# Designing a minibinder against the Tir chaperone CesT

The target was the Tir chaperone protein (CesT) from Variovorax.

Target sequence: MSEARSPWREQFIDLALELRRQAGKPAASFQDAPDAPIGMKFHLDGVLFQVTHLDGTGTAADRFLLRCHFGPMPADQMDDALEQALSLNLGMARSGSGVLGIDESLDHLVYSCFVSLRGATHENISEALGDLARLAHEWRAAHAVTLH

Starting binder sequence: SNPSELFMKEVKKKIREGLKNGDFKNADELIDYIKNKAKELGHEIDPEEVDALKRLLKRIAAEPDVKKDPEIMEQIEIMLKGLDKLLKIVKAQ

Here is the predicted structure of the unmutated complex.
């Protein structure tokens, strides 16, 4: 008999499915994988987001990992893009736990942070995603100009 | 293991080997391989993954030794056509 999902995992699943529904994607089910990370991807305003719950494998069940893909690293201007990303990363450190990094699979600049499930609603998470999507579009526009 | 990371790693490896060996005769063979690999891993293909594979091929095509090799360039063109078709399929999901 598989064990029942934790309350935090159930809350994460409900939140993630609602975010996916609002992004216009069909409903999906999560595999019932005990103690394994679960997550899903979706797009908001043309920006790729990933949400992952690490319960059973990690350090905190009351939070989930949020990743926002700002966009591809520009091959022609890699040094400038890396310098700008490091400057942004330093500025973002003031507010806590988020970091900018590179996703090796996509060669994307990605913002990663842990988000508390305590008091999380689809409304307040959707607002934060909208703010990140706007930043991602600003990054993309700046590098389209730079790549000329 | 993370199915998305494993999917991309396996597909990138197959693309590099396929360029060397001439593995794909047409665009549909590449599409079928990628879709079957995604199914094997329980992975839903993202448009960003297809775009990243296209960027990989374009970067390879820019290498001086590759530009001079018409057989490799033909394989790159076949694969890019396959990825363009796959991108349309994935975006329609």

All structures and binding changes described here came from computational prediction, not from measurement.

1. The first step made two substitutions in the binder's third helix, A52N and R55Q. Ala52 had rested against target Leu106, while Arg55 had lain against target Pro72 and hydrogen-bonded to the Leu106 backbone. The variant ranked worse and could not be placed reliably on the target. A polar amide may have suited the leucine poorly, or glutamine may have lacked arginine's reach. The starting design remained the template.

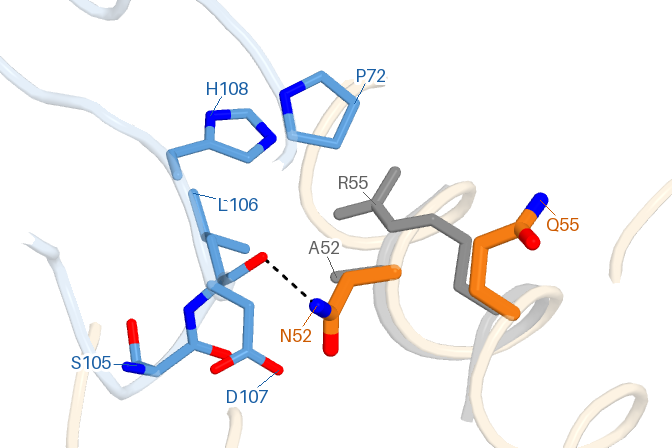
A52N and R55Q near target Pro72 and Leu106, with old side chains in gray, new ones in orange and target residues in blue. Each close-up shows one of several predicted models, with close polar atoms joined by dashes; the text follows the consensus of the predictions, so the two can differ.

2. A52V and R55F put larger or more hydrophobic groups at the same positions, facing target Leu106 and Pro72. Predicted affinity fell sharply, and no dependable complex emerged. Phenylalanine cannot reproduce arginine's side-chain hydrogen bond, and branched valine may have crowded the leucine, though neither was tested alone.

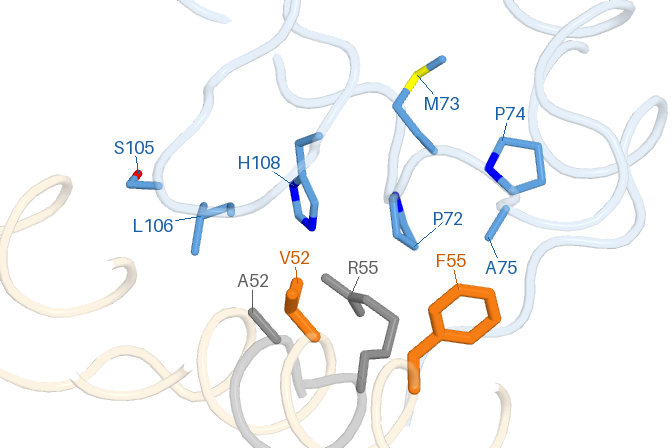
A52V and R55F beside target Pro72, Ser105 and Leu106.

3. E5L replaced a glutamate in the first helix that only grazed target Ser105. The substitution was predicted to be deleterious, and the binding mode became uncertain. So faint an original contact does not explain the loss.

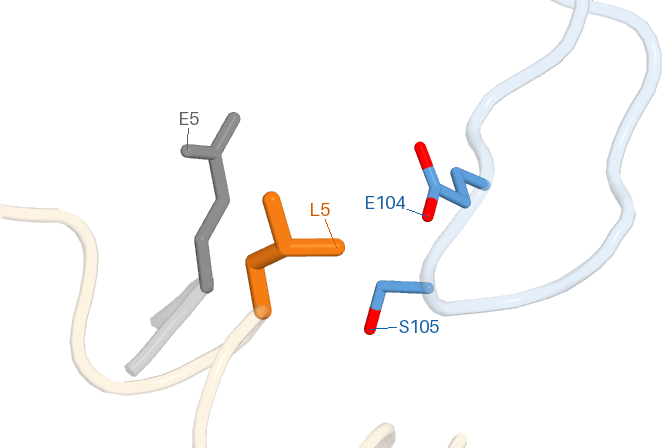
E5L near target Glu104 and Ser105.

4. E48P was paired with R59S. Binder Glu48 had hydrogen-bonded to target His43 and nestled among His43, Leu48, Leu106 and His108; Arg59 had only brushed target Asp107. The pair was computed to be strongly unfavorable, leaving no credible docked structure. Proline lacks the carboxylate and constrains the backbone, making it the likelier cause.

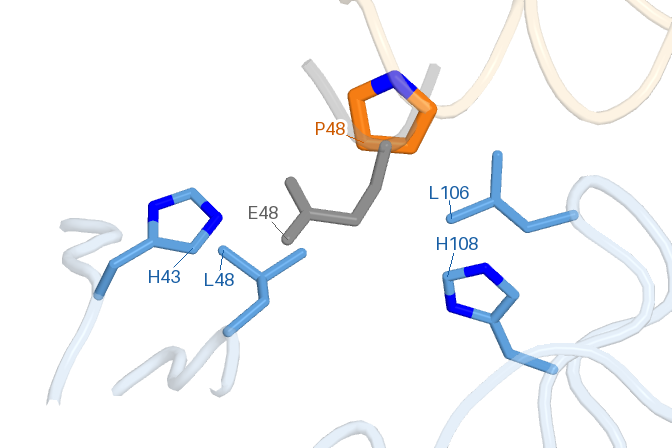
E48P among target His43, Leu48, Leu106 and His108.

5. Next came S4D, in the first helix, and G42N, in a loop. Ser4 had made marginal contact with target Lys41, and Gly42 had no consistent partner. This variant ranked better and became the template. Asp4 formed a salt bridge with Lys41 and Asn42 lightly touched target Ser29, although binder Glu48 lost its contact with Leu106. Charge pairing plausibly helped, but the two substitutions shared the credit.

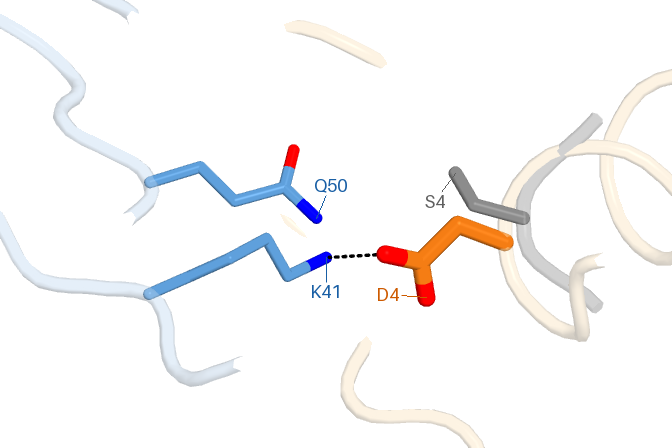
S4D beside target Lys41 and Gln50.

6. E48R and D51N both altered the third helix. Glu48 had been hydrogen-bonded to target His43, whereas Asp51 had no regular contact. Together they were predicted to diminish binding greatly, and the binder's position was unresolved. A long, positive side chain probably made a poor substitute for an acid beside the histidines.

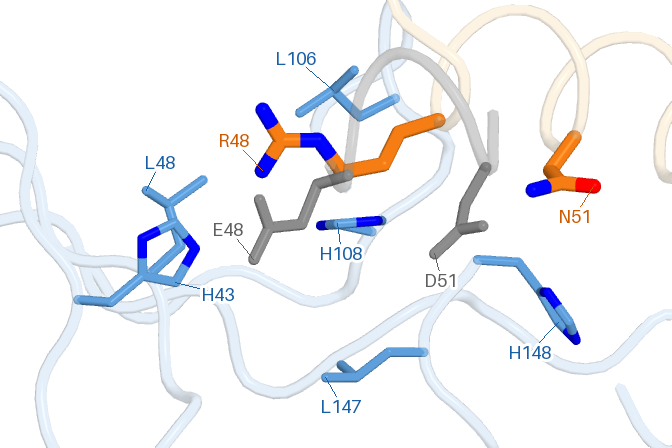
E48R and D51N near target His43, Leu48 and His108.

7. N42S shortened the loop residue that skimmed target Ser29. Predicted affinity fell, so Asn42 stayed. Serine made no lasting contact with the target. This suggested that asparagine had contributed in step 5, though its slight contact left it unclear whether reach or loop shape mattered.

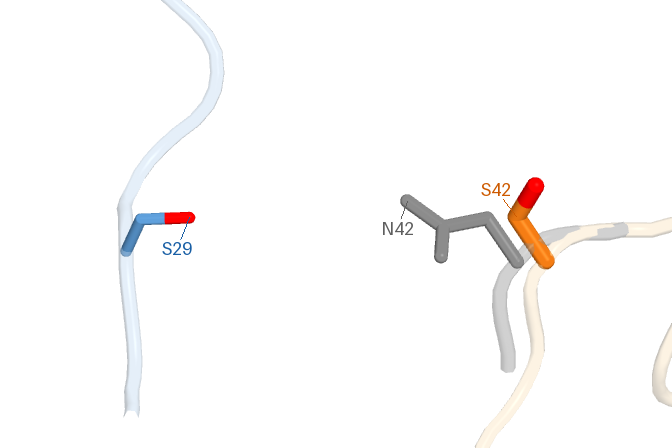
N42S near target Ser29.

8. E48N and R55Y changed the hydrogen-bonding partners of target His43 and the Leu106 backbone, respectively. The result ranked far worse, with no trustworthy binding geometry. Both new residues can form hydrogen bonds, so charge or shape, beyond mere polarity, seemed to matter at one or both sites.

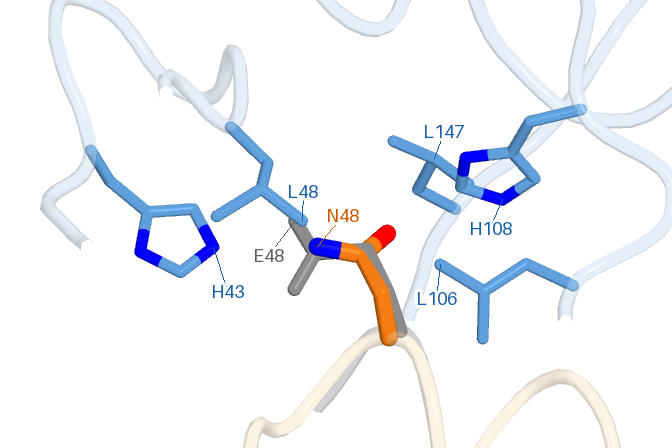
E48N beside target His43, Leu48 and His108.

9. E48M and E49M exchanged neighboring glutamates for methionines. Glu48 had sat against target His43, Leu48 and His108, and Glu49 against Leu106. The combination was predicted to be highly deleterious, and the model settled on no clear arrangement. Any added hydrophobic contact apparently failed to make up for removing the acids, most likely the one bonded to His43.

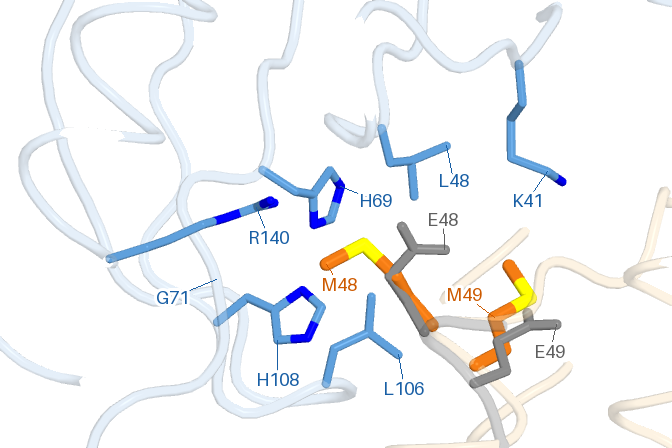
E48M and E49M near target Lys41, Leu48, Leu106 and His108.

10. D4E lengthened the acid paired with target Lys41, while E48H replaced the acid bonded to target His43. A steep fall in predicted affinity followed, and the complex was poorly defined. Because D4E preserved its charge, suspicion fell mainly on the histidine.

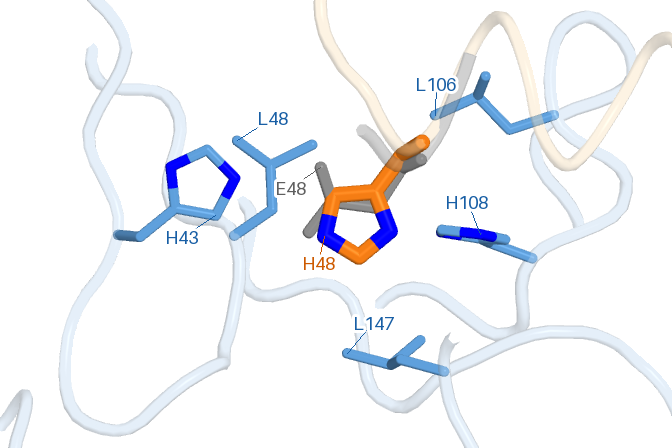
E48H among target His43, Leu48, Leu106 and His108.

11. N2D changed a loop residue with no persistent target contact, and E48D shortened the partner of target His43. The pair was predicted to be neutral, and the template was unchanged. Asp48 kept the hydrogen bond and still met target Leu48 and His108, while Asp2 formed a salt bridge with target Arg67. Binder Glu49 took over from Asp46 in pairing with target Lys41. A carboxylate of either length thus seemed acceptable at position 48, although the new bridges could have masked a cost.

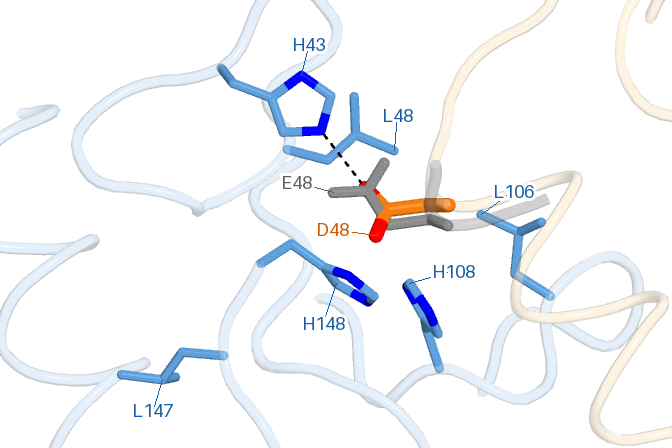
E48D beside target His43, Leu48 and His108.

12. D46M replaced a loop aspartate that lay against target Lys41 and formed a salt bridge with it. This substitution was predicted to boost binding and was carried forward. Met46 gave up the bridge but remained in contact with Lys41. Lysine has a long hydrocarbon stem, and covering it may have been worth more than another charge pair when binder Asp4 already provided one.

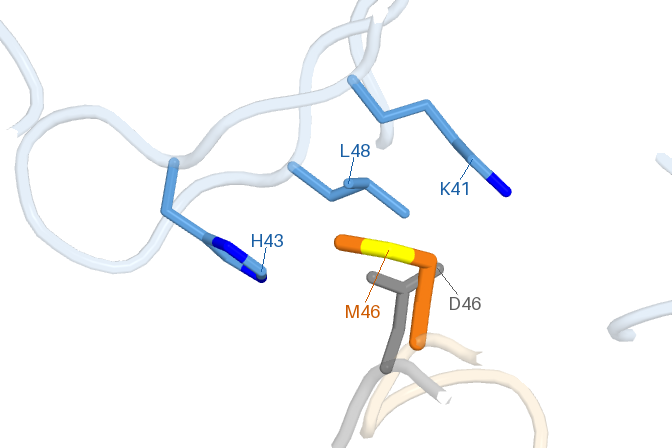
D46M near target Lys41, His43 and Leu48.

13. E49F and R59N were made together in the third helix. Glu49 had leaned on target Leu106, and in this template Arg59 had a salt bridge with target Asp107. Predicted affinity rose, and both substitutions entered the template. Phe49 contacted both Lys41 and Leu106, binder Met46 gained contact with target His43, and Asn59 had no stable partner. The aromatic ring probably extended the nonpolar interface, though its effect was not isolated.

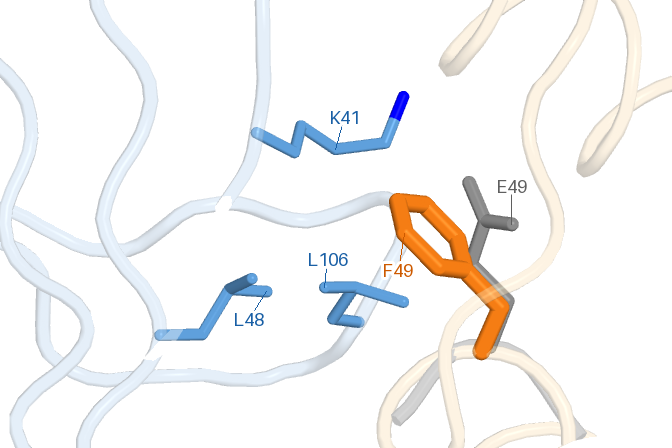
E49F beside target Lys41, Leu48 and Leu106.

14. E5W was combined with E48M. Glu5 had been at the fringe of target Ser105, and Glu48 had held its hydrogen bond to His43. The variant ranked much worse and gave no reliable complex. Either substitution could have been responsible, since a hydrophobic residue at position 5 had ranked worse in step 3 and methionine again removed the acid at 48.

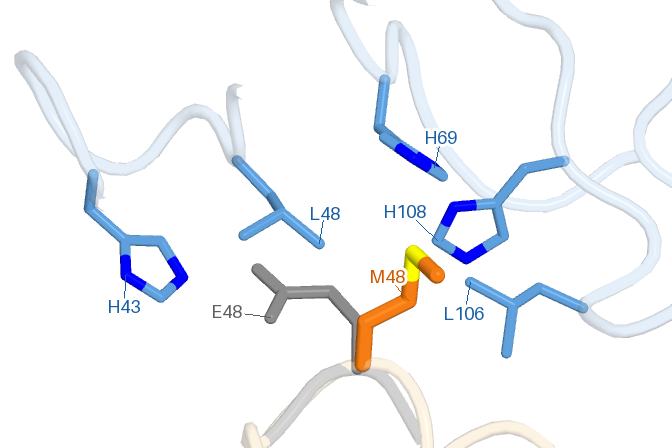
E48M, laid onto the earlier design's pose, near target His43, Leu48 and His108.

15. D4V and P47F altered the first and third helices. Asp4 had paired with target Lys41 and hydrogen-bonded to Gln50, while Pro47 had just reached target His43. The change was computed to be very unfavorable, and the binder's placement was in doubt. Valine could make neither polar interaction, and losing proline may also have disturbed the start of the third helix.

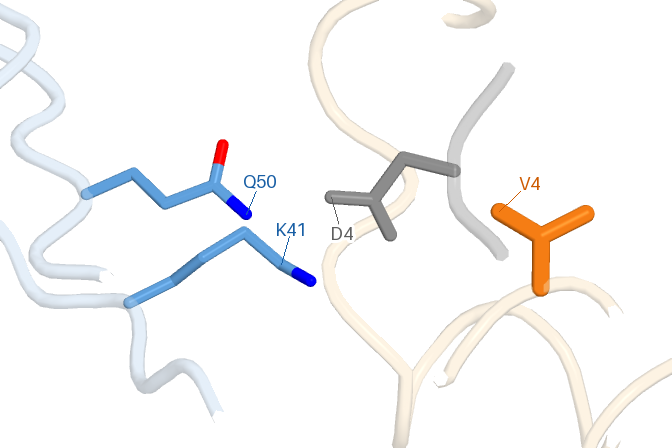
D4V, laid onto the earlier design's pose, near target Lys41 and Gln50.

The best design was the template from step 13, carrying S4D, G42N, D46M, E49F and R59N. It ranked far better than the start, and its interface was predicted with confidence.

Final binder sequence: SNPDELFMKEVKKKIREGLKNGDFKNADELIDYIKNKAKELNHEIMPEFVDALKRLLKNIAAEPDVKKDPEIMEQIEIMLKGLDKLLKIVKAQ

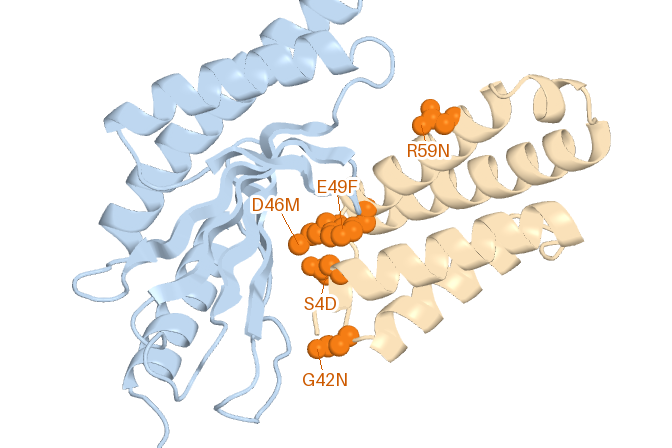
The final complex, with the target in pale blue, the binder in pale orange and side chains that differ from the start as orange spheres.

The predictions favored an interface built around target Lys41, His43 and Leu106. Lys41 was best served by an acid at binder position 4, which also reached Gln50, together with nonpolar side chains such as Met46 and Phe49. His43 appeared to need an acid at position 48: every variant without one ranked far worse, although each carried a second substitution. Leu106 was met by binder Met8, Phe49 and the small Ala52, with Arg55 bonding to its backbone and contacting Pro72.

Asparagine was preferred to serine at position 42. Binder Lys12 bonded to the backbone of target Ser105, and Glu44 to target Arg20 and the Lys41 backbone, but neither was varied. The salt bridges from positions 46 and 59 appeared dispensable. The predictions argued against removing the acid at 48, placing hydrophobic residues at 5, replacing Ala52 and Arg55 together, or giving up Asp4 and Pro47 together.